# Fitting a helical minibinder to a DUF1540 domain

A binder for this site had to cover a small patch of greasy side chains and strand backbone while accommodating the acids, lysines and amides around it. Burying nonpolar surface generally helps binding, but burying a charge without a partner is costly, and here the two kinds of surface lay close together.

The target was a DUF1540 domain-containing protein from Bacillota: MTNCTCTVTECKHNDDHCCCKSEILVNADSKNDCSCGCTCCASFDQKTFDSFKNSTQTPDPALKIGCNAVQCIHNENHLCQAESVAINGTNAQSGNHTECATFQAR

The starting design was a 79-residue minibinder: SLEREIDKFFDLFSKFARRLKKLEKAKNPDKKKVKKLIREIKKTIYRAERMKKNNPDSEVLRFIIVIFKDLLEEVKALQ

Predicted starting complex, target first:
Amino acid sequence: MTNCTCTVTECKHNDDHCCCKSEILVNADSKNDCSCGCTCCASFDQKTFDSFKNSTQTPDPALKIGCNAVQCIHNENHLCQAESVAINGTNAQSGNHTECATFQAR
Amino acid sequence: SLEREIDKFFDLFSKFARRLKKLEKAKNPDKKKVKKLIREIKKTIYRAERMKKNNPDSEVLRFIIVIFKDLLEEVKALQ
């Protein structure tokens, strides 16, 4: 289990910088020469008026993260082994506007 | 190989998630597109479950099944 903080407040799963999902996917554009900017949260889902009002999930900072950024030092067999992960994004309209700030190339 | 199949599942998840987001943004989501996406996700879950049967200790296949089932429920909410 990985502690996750997320600045992407546009996501319906974000509550007070915590993710309400139990498992998320971080995707990478390239398996080679990857940096933080080539990663994104594929589980991002933009808030709508109804989803904002109807959230029934409580925040849980611990979650399981799958990741295909295989060049990351934290990636073990497509699963993130970092103790904590930061997902960043500003004015995100899609997952492509997010990134994993904890990514470190081997 | 199993690793290449895992990559394919992750790419499929991202593709389905983008299709869900487009449907959620529409004022009146096209019910035929919603139903088609549901069928495609169910098919993908079936394939992942078959692979897990042959790889019973695979944590990443368990993870894959969970994220697709979770995505399926989000798409079903648009029906």
């Amino acid at each position: 289990m990985t502690n996750c903080t997320c600045t992407v407040t546009e996501c319906k799963h974000n509550d007070d910088h915590c993710c309400c999902k139990s498992e998320i996917l971080v995707n990478a554009d390239s398996k080679n020469d990857c940096s933080c900017g080539c990663t994104c949260c594929a589980s991002f889902d933009q808030k709508t008026f109804d989803s904002f009002k109807n959230s029934t999930q409580t925040p849980d900072p611990a979650l399981k993260i799958g990741c295909n950024a295989v060049q990351c030092i934290h990636n073990e067999n497509h699963l993130c082994q970092a103790e904590s992960v930061a997902i960043n994004g500003t004015n995100a309209q899609s997952g492509n506007h997010t990134e994993c700030a904890t990514f470190q190339a081997r | 190989s199993l690793e290449r199949e895992i990559d394919k599942f992750f790419d499929l998840f991202s593709k389905f998630a983008r299709r869900l987001k487009k449907l959620e943004k529409a004022k009146n989501p096209d019910k035929k597109k919603v139903k088609k996406l549901i069928r495609e996700i169910k098919k993908t879950i079936y394939r992942a479950e078959r692979m897990k049967k042959n790889n019973p200790d695979s944590e990443v296949l368990r993870f894959i099944i969970v994220i697709f089932k979770d995505l399926l429920e989000e798409v079903k909410a648009l029906q």

All structures and binding outcomes here were computed, and none was checked by experiment. Each step altered the working design, the best one found up to that point, and was judged against it.

## The strand face and its borders

With F10L, the first step, the binder was predicted to bind the target less avidly. Its Phe10, on helix 1, had rested against the target's Leu25, Gly66, Cys67, Asn68 and His78, whereas the leucine variant had no reliable placement. Glycine leaves backbone exposed, and a flat ring probably covered that surface better than a smaller, branched side chain.

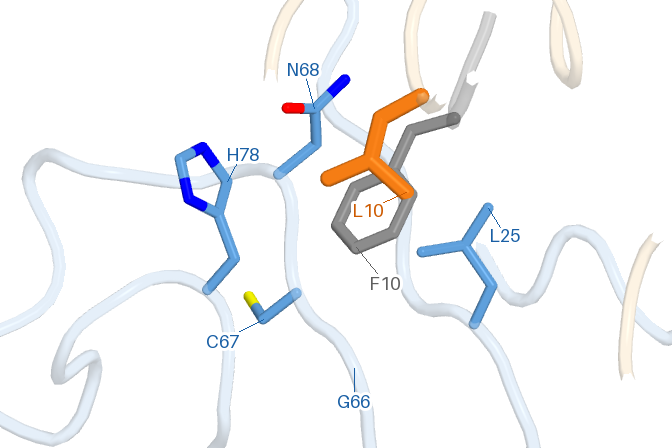
F10L beside target Leu25, Gly66, Cys67, Asn68 and His78, with the old side chain in gray, the new one in orange and target residues in blue. These views use one predicted model apiece and draw its polar contacts as dashes; only those that persist from model to model count as bonds in the text.

The next step made E3Q, and predicted affinity decreased. The binder's Glu3, near the start of helix 1, had only grazed target His78. Replacing its charge with an amide left the binding arrangement uncertain, which so faint a contact did not readily explain.

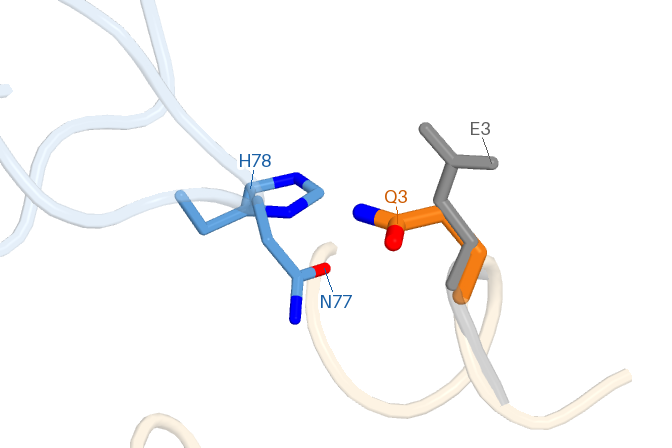
E3Q near target Asn77 and His78, with the variant laid onto the earlier design's pose.

For the binder carrying F63V, modelled association was favored over the working design. Phe63, on helix 3, had spread across the target's Glu23, Ile24, Lys64, Ile65, Gly66 and Leu79, while valine touched only Glu23. However, binder Val60 now reached target His78, and binder Ile67 reached target Ile24 and Leu25. The bulky ring may have been holding its neighbors away from the surface. The gain came despite lost salt bridges from binder Glu59 to target Lys64 and from binder Glu74 to target Lys21. F63V was carried forward.

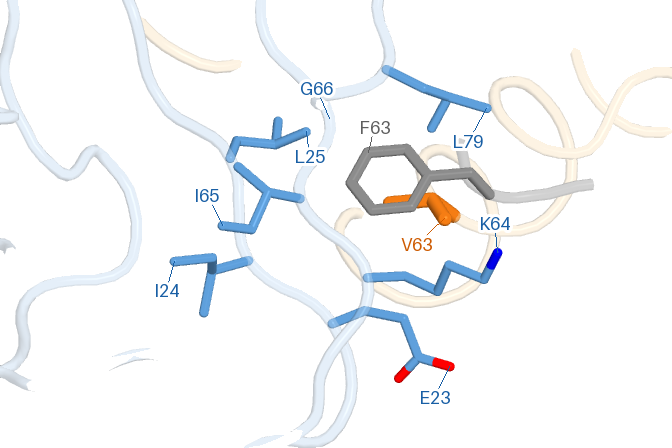
F63V beside target Glu23, Ile24, Leu25, Lys64, Ile65, Gly66 and Leu79.

E24K pushed predicted binding downward. Glu24, late in helix 1, had paired with target Lys12 in the starting design but had no persistent partner in the working design. The lysine variant could not be placed with confidence, so the contacts left this loss unexplained.

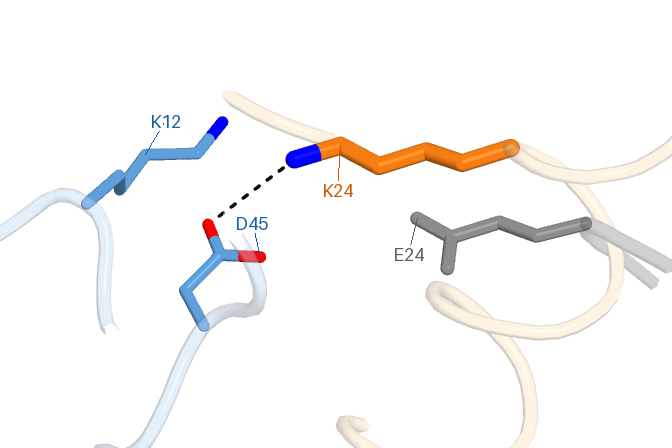
E24K near target Lys12 and Asp45.

The binder with I6S, F10Y and F13V was predicted to underperform the working design, and its placement was unresolved. On helix 1, Ile6 had leaned on target His78, Phe10 on the strand patch, and Phe13 on target Leu25 and Ala42. Two nonpolar side chains shrank and the ring between them gained a hydroxyl. Any of these could have weakened the packing.

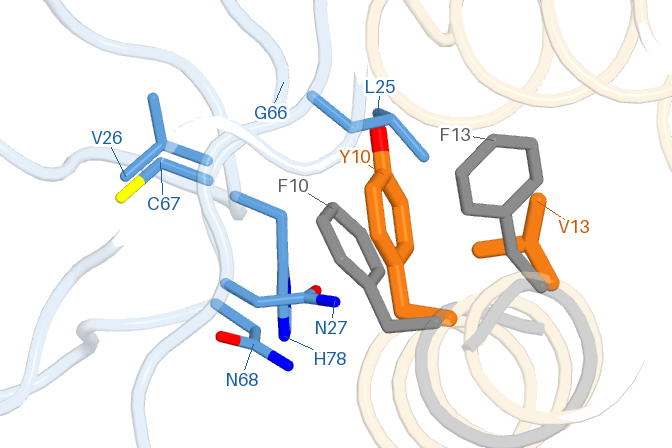
F10Y and F13V near target Leu25 to Asn27, Gly66 to Asn68 and His78, with the variant laid onto the earlier design's pose.

## The charged rim and neighboring loops

The variant combining K21R, E59Q and R62Y seemed, in the model, to bind far less strongly, with no dependable pose. Binder Lys21 had lacked a steady partner, but on helix 3, Glu59 had touched target Lys64 and Leu79, and Arg62 had formed a salt bridge with target Glu23. Removing both charges from helix 3 was a plausible cause, though the three substitutions could not be separated.

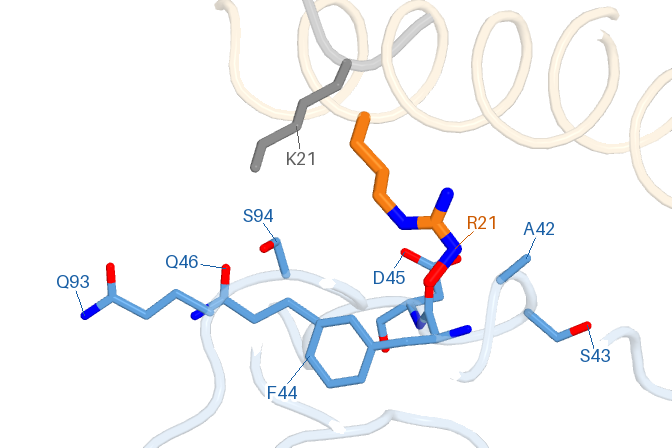
K21R near target Ala42 to Gln46, Gln93 and Ser94.

With E3D, F13L and E59V, the binder was expected to bind about as before, and the working design stayed. The pose, however, was different. Binder Asp3 lost the contact with target His78, Leu13 met target Leu79 instead of Leu25 and Ala42, and Val59 met target Ala42 instead of Lys64 and Leu79. This tie therefore said little about how the substitutions would suit the original arrangement.

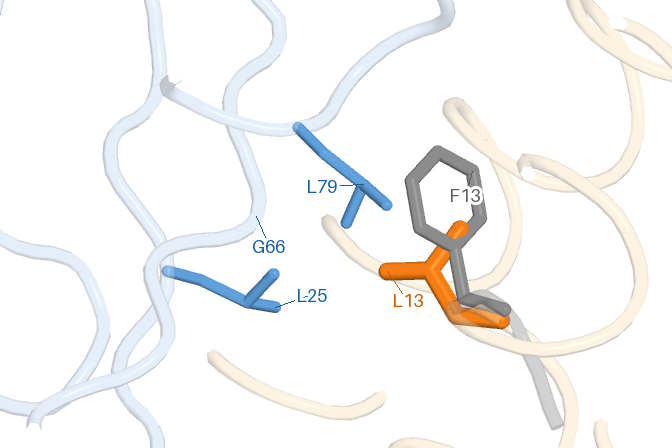
F13L with target Leu25, Gly66 and Leu79, the old binder laid onto the new pose.

The following step made K21E, and computed affinity roughly matched the working design. Where binder Lys21 had made no lasting contact, glutamate touched target Ser94, and binder Glu59 regained its salt bridge with target Lys64. Neither brought a net benefit, suggesting that this edge position tolerated either charge. The substitution was not kept.

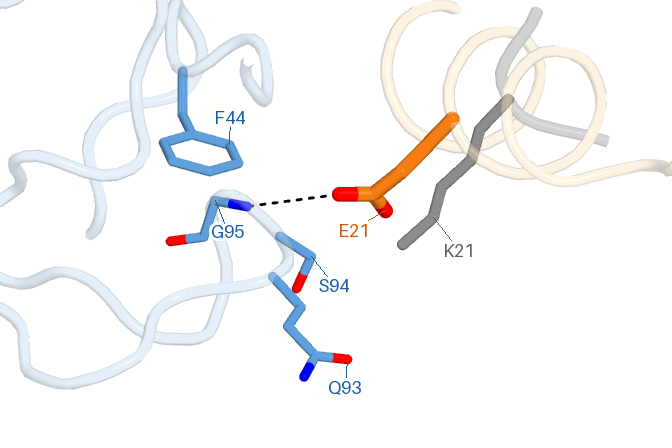
K21E near target Phe44, Gln93, Ser94 and Gly95.

For the binder carrying D7T, K25R and E74D, predicted association was favored over the working design. On helix 1, Thr7 hydrogen-bonded to target Asn68, whereas Asp7 had bonded to His78. Arg25 hydrogen-bonded to target Gln46, where lysine had found no regular partner. On helix 3, Asp74 remained near the like charge of target Asp45. Binder Phe10 also gained packing on target Val26 and a backbone hydrogen bond with Asn27, and the bridge from binder Glu59 to target Lys64 returned. Hydroxyl and guanidinium groups are good partners for amides, which may have helped, but no single substitution could take the credit. All three were carried forward.

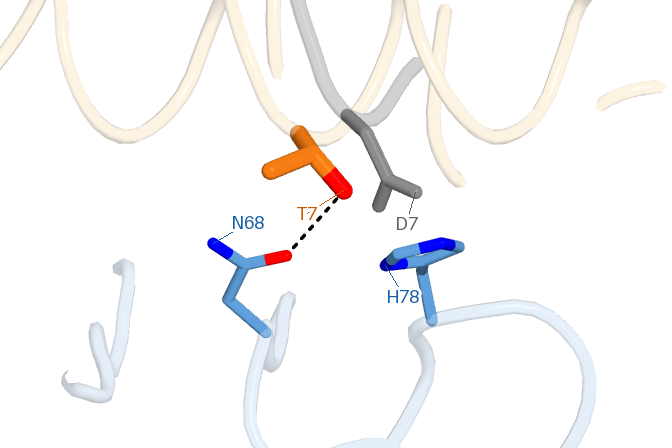
D7T beside target Asn68 and His78.

## The patch between Leu25 and His78 of the target

F10L, tried on this new background, pushed predicted binding sharply downward. Binder Phe10 had been lying on target Leu25, Val26 and Gly66 to Asn68, and leucine again gave no trustworthy pose. Nonpolar character alone was apparently insufficient here.

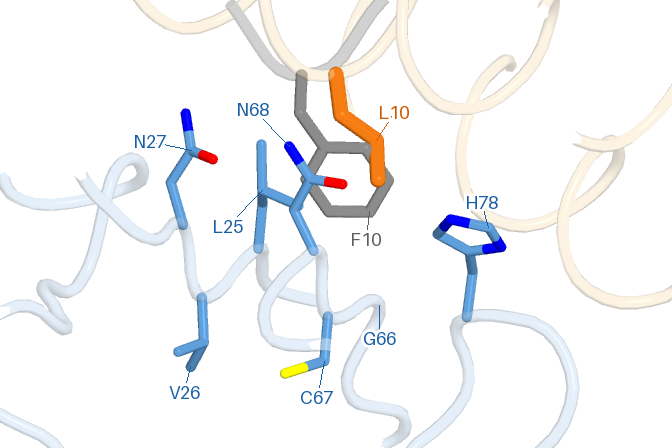
F10L beside target Leu25 to Asn27, Gly66 to Asn68 and His78.

The binder with E3F, F10Q and E24V was predicted to fall far short of the working design and had no well-defined placement. These substitutions removed Glu3, now hydrogen-bonded to target His78, replaced the central ring with a polar amide, and took away an acid near target Asp45. Losing the ring was the natural suspect, given the leucine results, but it was not isolated.

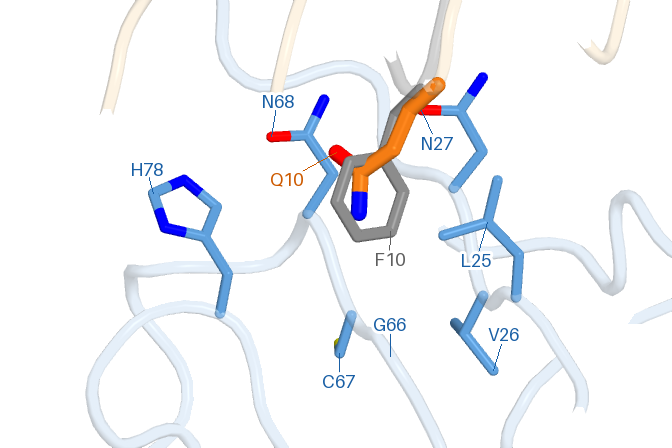
F10Q beside target Leu25 to Asn27, Gly66 to Asn68 and His78.

The V60I variant appeared to bind more strongly in the model. Isoleucine at this helix 3 position touched target His78 and Leu79, just as valine had, and binder Phe10 gained packing against target Asn27. One extra carbon probably filled the space more snugly while preserving the branched shape. V60I joined the working design.

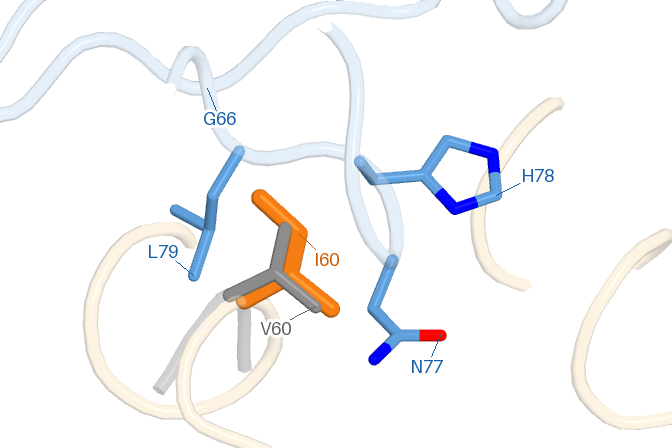
V60I near target Gly66, Asn77, His78 and Leu79.

## The helix ends and the surface between them

With E24K, the binder was again predicted to bind less avidly, this time with interpretable contacts. Glu24 had sat near the like charge of target Asp45. Lysine formed a salt bridge with that aspartate but also approached target Lys12. Meanwhile binder Lys21 lost the bridge it had by then formed with Asp45, and hydrogen-bonded to the backbone of target Gln93. The new ion pair seemed merely to replace an existing one, with a different repulsion attached.

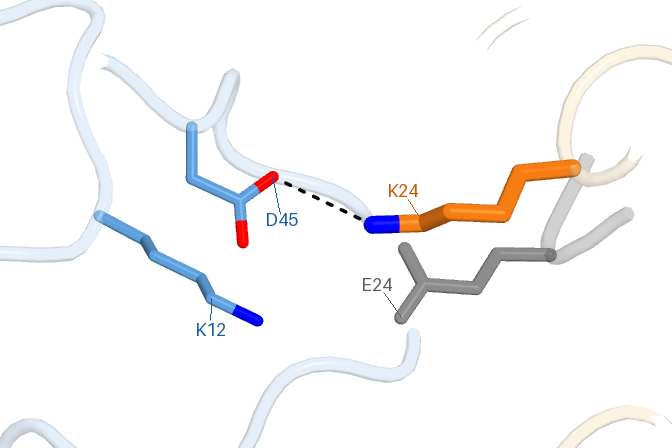
E24K near target Lys12 and Asp45.

The next variant combined E3V, F10Y and E24R; predicted affinity decreased steeply, and no convincing pose emerged. The binder gave up Glu3's hydrogen bond and packing with target His78, added a hydroxyl to its closely surrounded Phe10, and reversed the charge near target Asp45. Tyrosine had only been tried alongside other substitutions, so its own cost remained unknown.

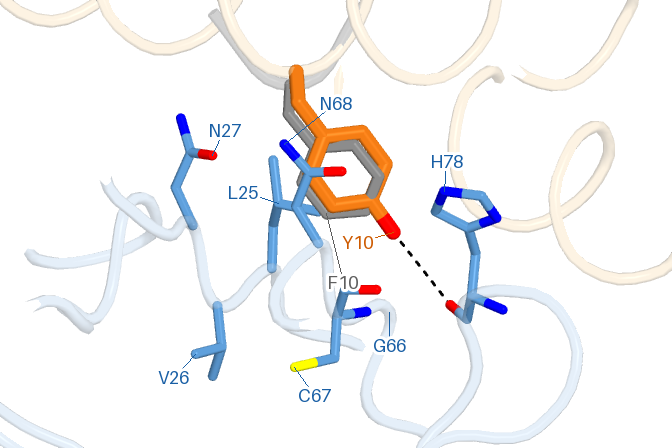
F10Y beside target Leu25 to Asn27, Gly66 to Asn68 and His78.

For the binder carrying A26K, modelled association was on par with the working design, which was retained. Neither alanine nor lysine at this loop position engaged the target consistently, as would suit a residue outside the interface. Binder Glu3 lost its packing on target His78 without evident cost.

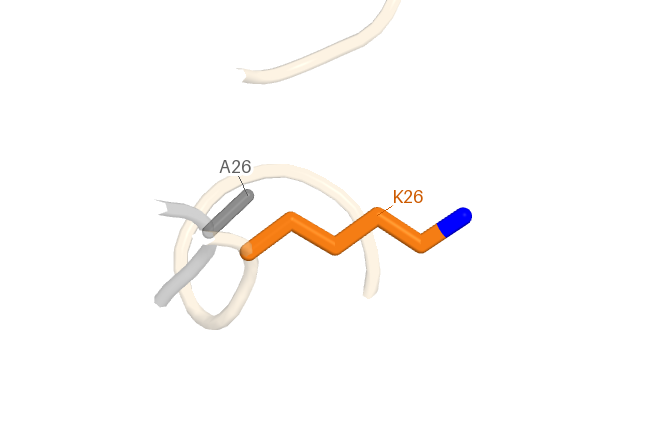
A26K, with no target residue close enough to be drawn.

E59R drove predicted binding far downward and left the pose in doubt. Binder Glu59 had paired with target Lys64 and rested on Leu79. Arginine would bring a bulky positive group toward that lysine, probably turning attraction into repulsion. The earlier tie involving valine here had come with a different pose.

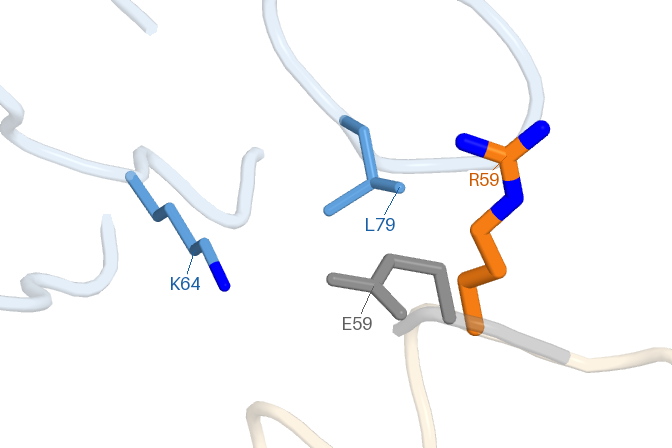
E59R beside target Lys64 and Leu79.

The binder with F10T was predicted to underperform the working design badly, with no credible placement. Phe10 had spanned target Leu25 to Asn27, Gly66 to Asn68 and His78. Short, partly polar threonine presumably left much of that surface uncovered.

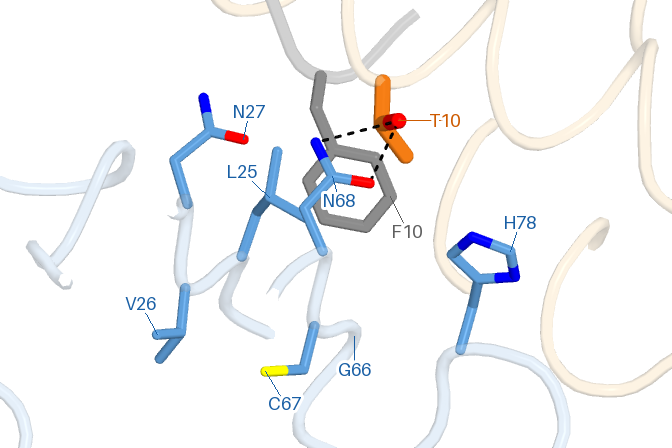
F10T beside target Leu25 to Asn27, Gly66 to Asn68 and His78.

The variant with E24K, I64L and I67N seemed, by prediction, to bind about as strongly as the working design and was not adopted. Lys24 again paired with target Asp45 near Lys12, and binder Lys21 lost its bridge. On helix 3, Leu64 reached target Leu25, where isoleucine had made no stable contact, while Asn67 kept Leu25 but lost target Glu23 and Ile24. Binder Ile60 also gained target Gly66 and binder Lys21 touched target Ser94, although binder Phe10 lost target Val26. Since E24K alone had been unfavorable, the helix 3 pair may have compensated for it.

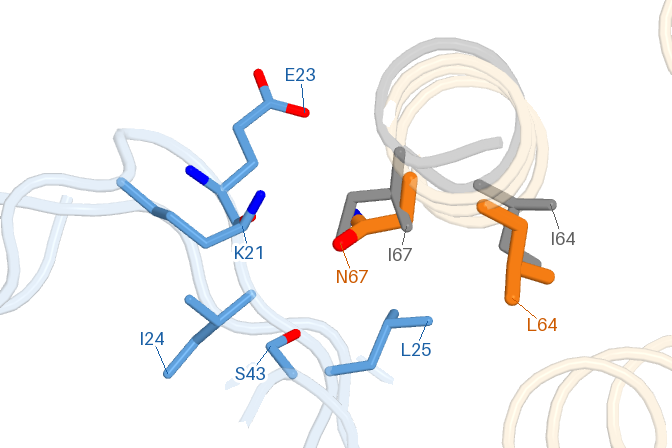
I67N and I64L near target Lys21, Glu23, Ile24, Leu25 and Ser43.

## The whole interface

The best design overall carried D7T, K25R, V60I, F63V and E74D. It was predicted to bind far better than the starting design, with a confidently modelled interface.

Its sequence was: SLEREITKFFDLFSKFARRLKKLERAKNPDKKKVKKLIREIKKTIYRAERMKKNNPDSEILRVIIVIFKDLLEDVKALQ

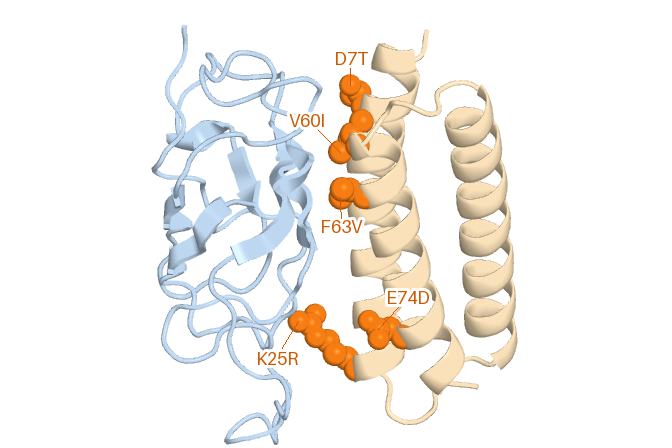
The final complex, with the target in pale blue, the binder in pale orange and side chains that differ from the start as orange spheres.

The predictions favored phenylalanine at binder position 10, covering the target's strands around Leu25 and Gly66, with nonpolar Ile6 and Phe13 alongside. On helix 3 they favored branched aliphatic side chains: isoleucine at 60 against target His78 and Leu79, and a small valine at 63, which appeared to let Ile67 reach target Ile24 and Leu25.

Around that core, the favored design matched binder Glu59 to target Lys64, Arg62 to target Glu23, and Lys21 to target Asp45, though position 21 had tolerated an acid earlier. Hydrogen bonds joined binder Glu3, Thr7, Asp11 and Arg25 to target His78, Asn68, Asn27 and Gln46, respectively. Several of these residues were never varied alone, so their individual worth was less certain.

The predictions argued against smaller side chains at binder position 10, a bulky ring at 63, a positive charge at 59, glutamine at 3, and lysine introduced alone at 24, even when it formed a salt bridge.